Substitutions in an antibody Fv designed against UPF0237 protein ASJ35_04115

The target is the bacterial UPF0237 protein ASJ35_04115, or possibly one domain of it: MEAVITVVGNDKVGILAQVCTACAEANVNVEEVTQRILRGTFAMIMLVDVSSCSMDFTAFAEKMKQKGDELGVDVRCTRQEIYDAMHRI

The starting Fv, numbered sequentially along its heavy (H:) and light (L:) chains, with target residues left unprefixed: VH: EVQLVESGGGLVQPGGSLRLSCAASGFTFHVAEMHWVRQAPGKGLEWVASILILFGLTSYADSVKGRFTISADTSKNTAYLQMNSLRAEDTAVYYCARMKQVIIGGLPNNHFDYWGQGTLVTVSS VL: DIQMTQSPSSLSASVGDRVTITCRASQSIGNNLAWYQQKPGSAPSLLIYSATTRASGVPSRFSGSRSGTDFTLTISSLQPEDFATYYCQQTDDSMRTTFGQGTKVEIK

In silico complex, binder last:
Amino acid sequence: MEAVITVVGNDKVGILAQVCTACAEANVNVEEVTQRILRGTFAMIMLVDVSSCSMDFTAFAEKMKQKGDELGVDVRCTRQEIYDAMHRI
Amino acid sequence: EVQLVESGGGLVQPGGSLRLSCAASGFTFHVAEMHWVRQAPGKGLEWVASILILFGLTSYADSVKGRFTISADTSKNTAYLQMNSLRAEDTAVYYCARMKQVIIGGLPNNHFDYWGQGTLVTVSS
Amino acid sequence: DIQMTQSPSSLSASVGDRVTITCRASQSIGNNLAWYQQKPGSAPSLLIYSATTRASGVPSRFSGSRSGTDFTLTISSLQPEDFATYYCQQTDDSMRTTFGQGTKVEIK
């Protein structure tokens, strides 16, 4: 079960480390990280495995949004939607 | 197994239009960075356009800006190149490619790890 | 845009020769340089990324190096299957990547 975490905002020291720590605390495994500086804006895309997450996904997403608020960046979590792939089978 | 399959090439008159497709499979498409690269007959590789799909961010080579549009449809796992106002100098094999980022020594590094087979576009009277 | 100047445009060499191809970036790109091989009728394939790292399955006779903004692809002992065209690419600005002009390597 995979989800995508996006982080967008002003580039700040320690953003990756703090977001990854929050994932680890929720037993969410970080599989891939891609980061860019896009016209002065820090952007990060994380592919994560939430299959062993210690809380409901909605609660996890809210925790990550709150972590983003503490860091001054926009953190969003979205489940990888598989409905389109399932409907094609 | 990552696959990229281009289609939609063909013969078109100057001033005409074509839409190329790049059907993708074997990876998480909506978080990918996809590119079009072309190669005129007997010539080198020329980057054309890119899209970072999740954010809808696009870039274009100066030679095609205003005439070509890159897009993606995540429900079909397909990237597109809409080519308008075609010119003879647009004649080329068009490849789609995936830009991959890896972290080496703590630093990001990007490269094309997969290419499609290419589709030929010929612009001729 | 970052310009990549590749040389030579072509070369001829015998099997077993050491071959060197160079690329210069118009500005600092760190190690954000890749090398590709393209055989006639085929799409390019990755040889080297991050200036010096061989892609999976690439023979050890291929190596890359960097000195400042100068990058080198070396084939230590040219084989018949190495007849191809080689391209360098900067990916420091990944969404506006650029290629060198290419080097055609002819055996003999």

Every structure and binding effect described here comes from computation, and none has been measured.

Is the substitution of H: phenylalanine 55 to arginine bad news for predicted binding? Yes, it is. In the starting design, H:Phe55 in CDR-H2 rests against Val8, Leu38, Ala43 and Ile45, a nonpolar patch on the target's strands. The mutant cannot be placed on the target with confidence, so its contacts are unknown. Arginine probably suffers because its charged tip must shed water to enter a patch that offers no compensating charge. The starting design remains the running best.

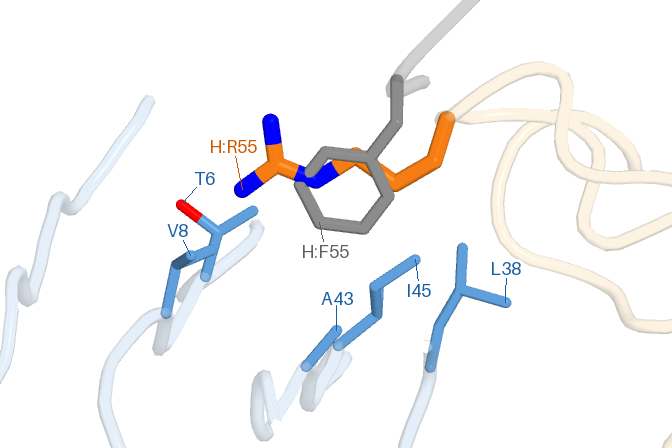
H:Phe55 to arginine beside Thr6, Val8, Leu38, Ala43 and Ile45, with the old side chain in gray, the new one in orange and target residues in blue. Here and below, any dashes link polar atoms that lie close in one sampled model; only those that persist from model to model count as bonds in the text.

Weaker or stronger: the modelled binding with H: glutamine 101 to alanine? Weaker. H:Gln101 in CDR-H3 lies against Thr34 and forms a hydrogen bond with the backbone of Gln35. Alanine has neither the reach nor the polar group to do the same, which may be why the mutant has no dependable pose. Glutamine stays.

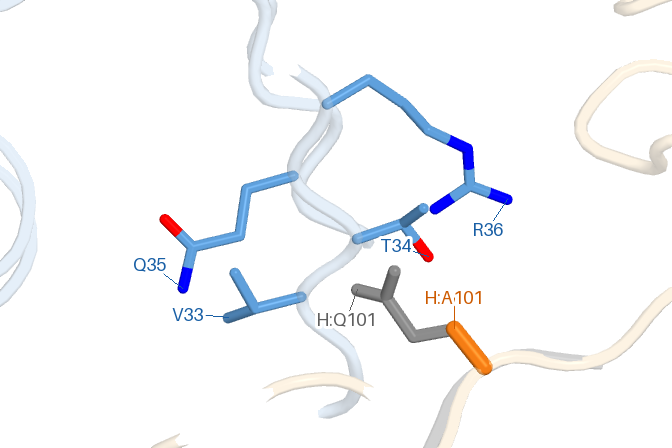
H:Gln101 to alanine near Thr34 and Gln35, with the mutant laid onto the earlier design's pose.

With H: leucine 57 to valine, is predicted binding to the target tightened or loosened? Tightened, by the look of it. H:Leu57 in CDR-H2 touches Leu38, whereas the shorter valine makes no consistent contact with the target in this mutant. The contacts therefore do not explain the gain. A compact, beta-branched side chain might suit the loop's shape better, but that is conjecture. This mutant becomes the running best, and H:Val57 is carried forward.

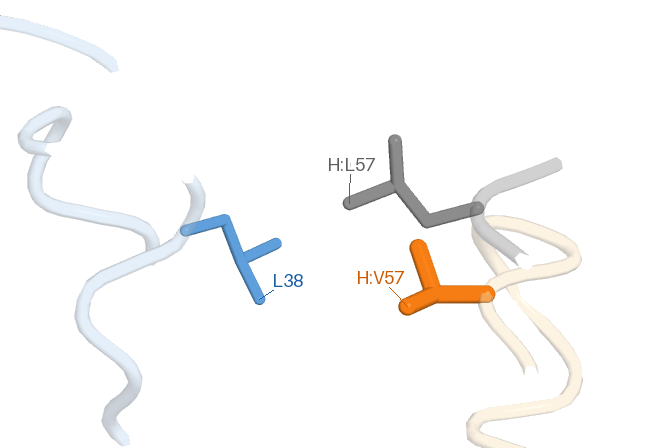
H:Leu57 to valine, shown with the target's Leu38.

Does H: leucine 54 to lysine spell trouble for computed binding? Yes, it falls below that of the running best. H:Leu54, next to H:Phe55 in CDR-H2, nestles against Ile45 and the helix residue Tyr83. With lysine there, no reliable complex emerges. Lysine has a greasy stem, but it replaces a branched nonpolar end with a charge, which is likely a poor match for these neighbors. Leucine is kept.

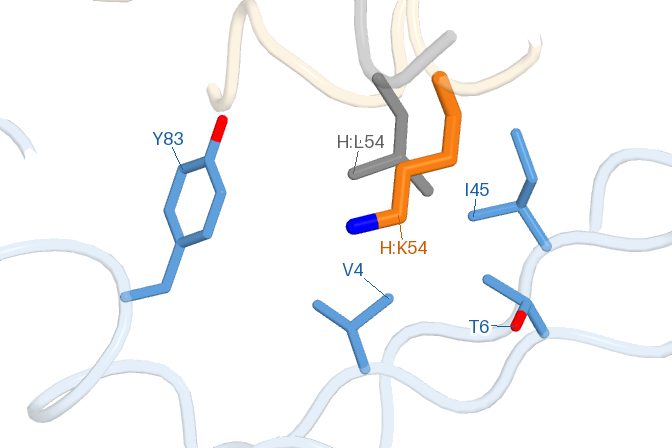
H:Leu54 to lysine among Val4, Thr6, Ile45 and Tyr83.

Is the binder expected to be weaker or stronger with H: phenylalanine 55 to leucine? Weaker. In the running best, the ring covers Leu38, Ala43 and Ile45, while the mutant's position on the target is uncertain. Leucine is nonpolar too, so unwanted charge cannot be the whole story at this site. The patch seems to need the breadth or flat shape of phenylalanine as well. The substitution is dropped.

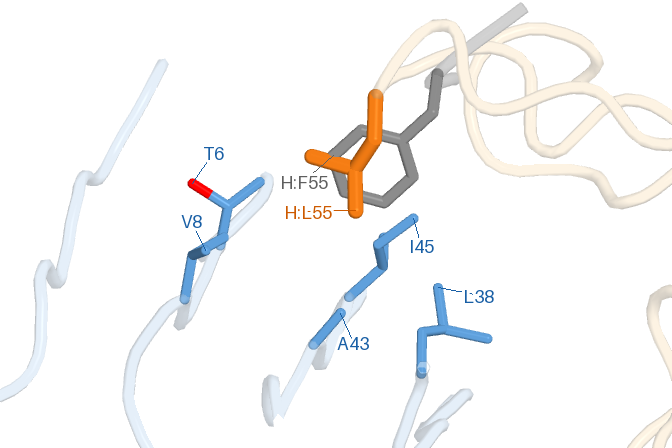
H:Phe55 to leucine, with Val8, Leu38, Ala43 and Ile45 around it.

Now that H:Val57 is in place, does H: glutamine 101 to alanine tighten or loosen predicted binding? It appears to loosen it greatly. Here the glutamine leans on both Thr34 and Gln35 and retains its hydrogen bond to the Gln35 backbone. The mutant again lacks a trustworthy pose. Whatever valine contributes in CDR-H2, it does not seem to make this CDR-H3 contact dispensable, and the running best is unchanged.

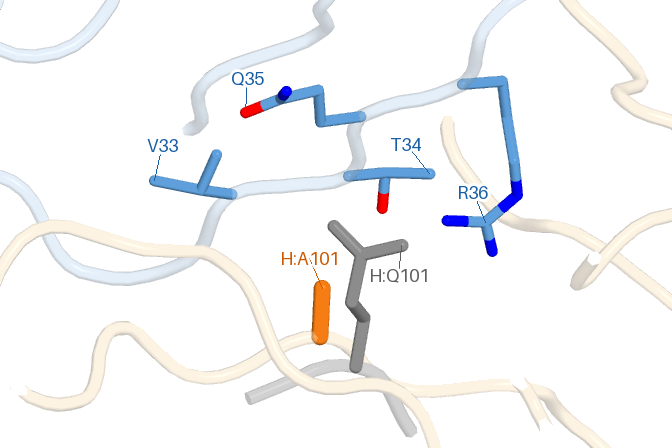
H:Gln101 to alanine alongside Val33, Thr34, Gln35 and Arg36.

Would H: phenylalanine 55 to histidine be bad news for modelled binding? Yes, very bad news. The contacts at stake are again those with Leu38, Ala43 and Ile45, and the mutant yields no convincing arrangement with the target. Histidine keeps a flat aromatic ring, but a smaller one whose nitrogens need hydrogen-bond partners. Taken with arginine and leucine, it suggests that this site wants a side chain that is both broad and nonpolar. Phenylalanine stays.

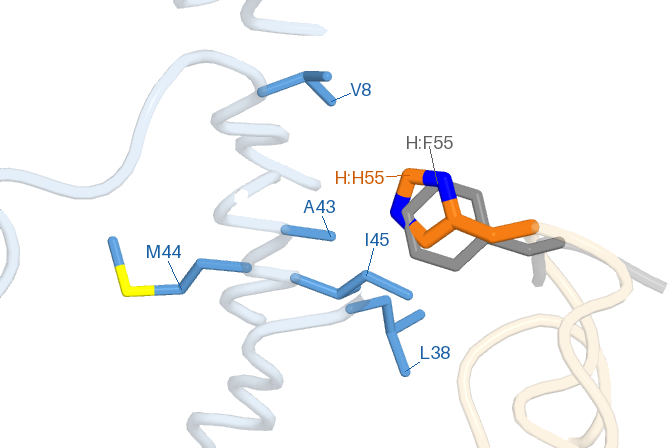
H:Phe55 to histidine near Val8, Leu38, Ala43, Met44 and Ile45.

Weaker or stronger, as predicted: the binder with H: glutamine 101 to serine? Weaker. The glutamine's contacts with Thr34 and Gln35 give way to a complex that cannot be modelled with assurance. Unlike alanine, serine can form hydrogen bonds, but its hydroxyl sits close to its own main chain. Both small residues probably fall short of the Gln35 backbone, so length appears to matter along with polarity. Serine is not adopted.

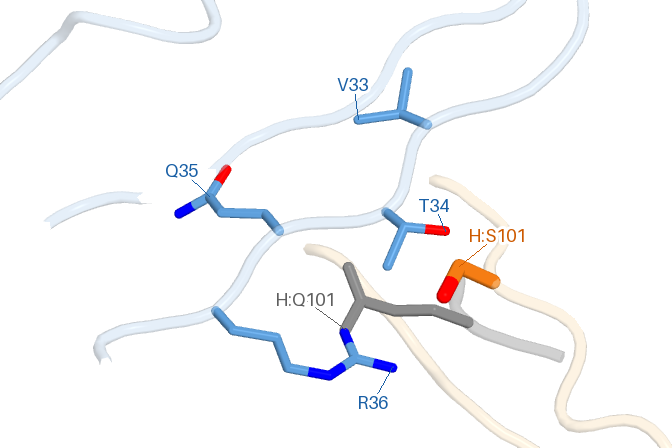
H:Gln101 to serine, with Val33, Thr34, Gln35 and Arg36 drawn.

With H: asparagine 110 to glycine, is the computed grip on the target tightened or loosened? Loosened, it seems, and by a wide margin. H:Asn110 in CDR-H3 only grazes Arg36, yet the mutant has no well-defined pose. So faint a contact does not account for so large a loss. Glycine allows more backbone motion and may unsettle the loop that carries H:Gln101, although this is only an inference. The running best keeps its asparagine.

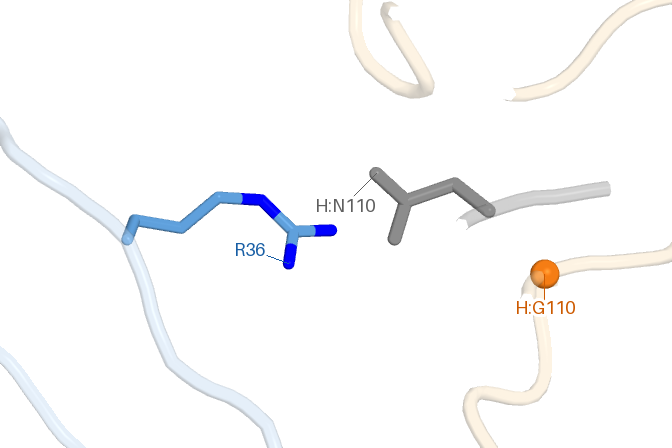
H:Asn110 to glycine, shown with the target's Arg36.

Is predicted binding harmed by H: leucine 54 to asparagine? Yes, severely. Leucine's fit against Ile45 and Tyr83 is exchanged for an unreliable placement of the binder. Asparagine is close to leucine in shape and carries no charge, but it ends in a polar amide. Since lysine also does poorly, the simplest reading is that this spot favors a nonpolar tip. H:Leu54 remains.

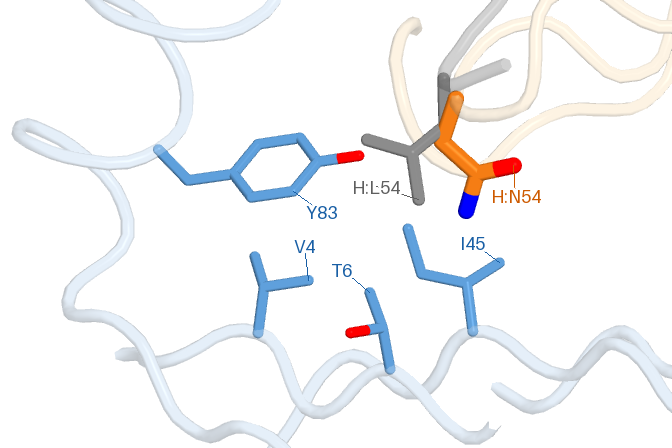
H:Leu54 to asparagine next to Val4, Thr6, Ile45 and Tyr83.

Does the binder come out weaker or stronger in the model with H: glutamate 33 to leucine? Much weaker. H:Glu33 in CDR-H1 forms a salt bridge with Arg36. Leucine can offer that arginine neither an opposite charge nor a hydrogen-bond acceptor on its side chain, a plausible reason why no secure pose is found for the mutant. Glutamate is retained.

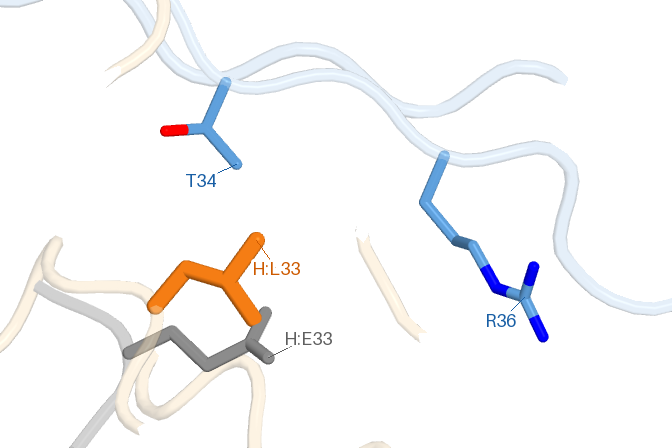
H:Glu33 to leucine beside Thr34 and Arg36.

With H: glutamate 33 to glutamine, should binding be expected to tighten or loosen? To loosen, and sharply. Glutamine preserves the length of glutamate and can still accept a hydrogen bond, but it cannot form the salt bridge with Arg36, and this mutant's pose is also in doubt. Because a nonpolar replacement and a closely matched polar one both fare badly, the negative charge itself is probably what counts. The running best stands.

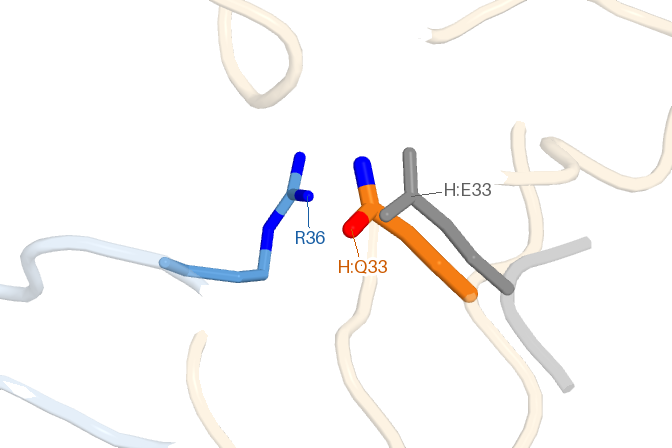
H:Glu33 to glutamine, shown with the target's Arg36.

Is H: histidine 30 to asparagine bad news for predicted binding? No, it is good news. H:His30 in CDR-H1 forms a hydrogen bond with Gln80 and presses against both Gln80 and Tyr83 on the target's helix. Asparagine keeps the hydrogen bond and gives up the packing. Elsewhere, H:Leu52 now meets Ile45, and H:Phe55 reaches Thr6. The smaller side chain may let the neighboring CDR-H2 settle more closely onto the strands. This mutant is the new running best, carrying H:Asn30 and H:Val57.

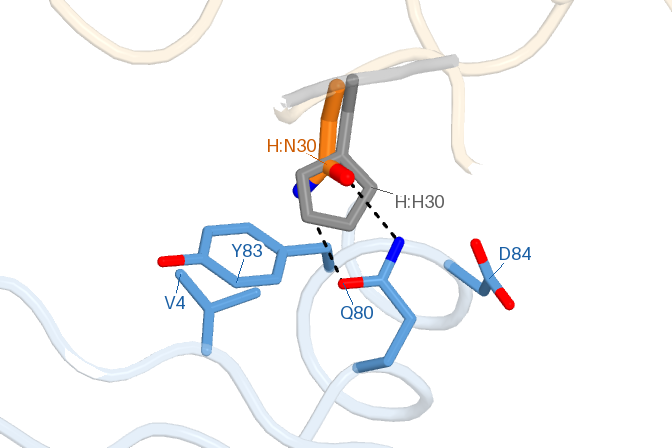
H:His30 to asparagine near Val4, Gln80, Tyr83 and Asp84.

On this background, is modelled binding weaker or stronger with H: glutamine 101 to alanine? Far weaker. The glutamine still sits against Thr34 and bonds to the Gln35 backbone, and without it the binder's placement is once more uncertain. The added contacts in CDR-H2 apparently cannot stand in for it. A loss that recurs on different backgrounds is better grounds for treating H:Gln101 as an anchor, and it stays.

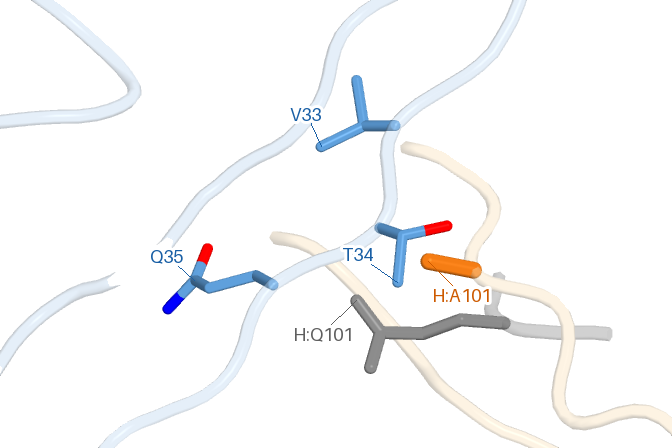
H:Gln101 to alanine, with Val33, Thr34 and Gln35 nearby.

With L: threonine 91 to aspartate, is predicted binding tightened or loosened? Tightened considerably, by the look of it. L:Thr91 in CDR-L3 has no lasting contact with the target, whereas aspartate forms a salt bridge with Arg36, the partner of H:Glu33. The backbone of L:Asp92 also gains a hydrogen bond to Arg36, and H:Ile103 comes to rest against Val33 and Gln35. Arginine's guanidinium group can engage several acceptors at once, so holding it from both chains may steady the surrounding loops. L:Asp91 joins H:Asn30 and H:Val57 in the running best.

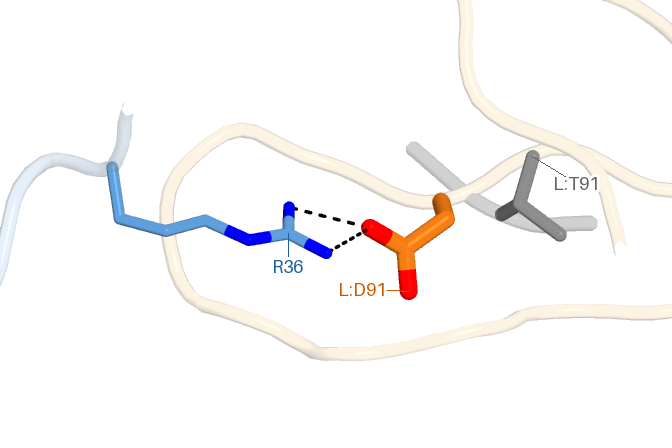
L:Thr91 to aspartate, shown with the target's Arg36.

Is L: serine 94 to threonine bad news for computed binding? No, neither good nor bad. L:Ser94 in CDR-L3 forms a hydrogen bond with the backbone of Ile37, while threonine only brushes Arg36 and Ile37. Its extra methyl group may turn the hydroxyl away, but the outcome is about the same, which suggests that this bond contributes little overall. The running best keeps serine.

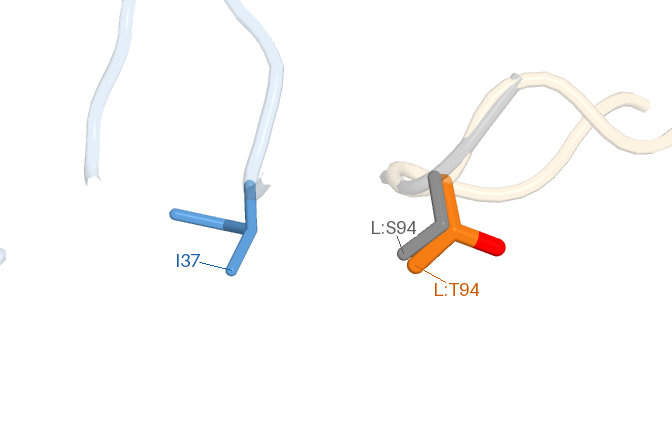
L:Ser94 to threonine beside the target's Ile37.

The best design overall combines H: histidine 30 to asparagine, H: leucine 57 to valine and L: threonine 91 to aspartate. Its interface is modelled with confidence, and it is predicted to bind far better than the starting design.

Its sequence is: VH: EVQLVESGGGLVQPGGSLRLSCAASGFTFNVAEMHWVRQAPGKGLEWVASILILFGVTSYADSVKGRFTISADTSKNTAYLQMNSLRAEDTAVYYCARMKQVIIGGLPNNHFDYWGQGTLVTVSS VL: DIQMTQSPSSLSASVGDRVTITCRASQSIGNNLAWYQQKPGSAPSLLIYSATTRASGVPSRFSGSRSGTDFTLTISSLQPEDFATYYCQQDDDSMRTTFGQGTKVEIK

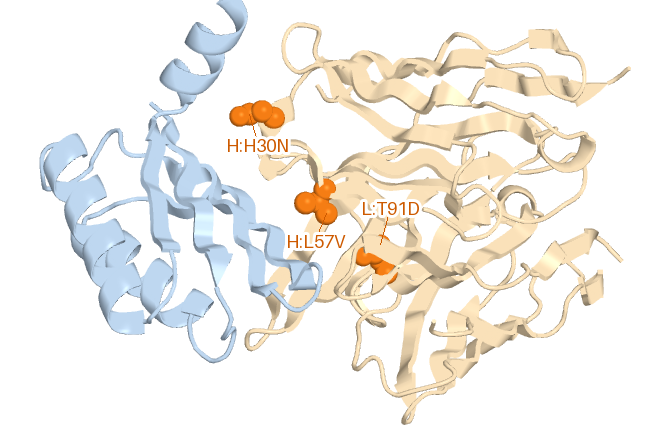
The whole final complex, with the target in pale blue, the binder in pale orange and the side chains that differ from the start as orange spheres.

For this target, the predictions favor negative charge around Arg36, supplied by glutamate at H:33 and aspartate at L:91. They favor nonpolar cover for the strand surface around Ile45, with leucine at H:54, which also meets Tyr83, and the broad ring of phenylalanine at H:55. At H:101 they favor glutamine, long and polar enough to lie along Thr34 and bond to the Gln35 backbone.

Around these anchors, smaller side chains can do better in the models: asparagine at H:30 keeps the hydrogen bond to Gln80, and valine suits H:57, where it does touch Leu38 in the final complex. L:94 accepts serine or threonine. The predictions argue against removing the charge at H:33, putting polar or charged groups at H:54 or H:55, shrinking H:55 or H:101, and placing glycine at H:110, however slight that residue's contact with the target looks.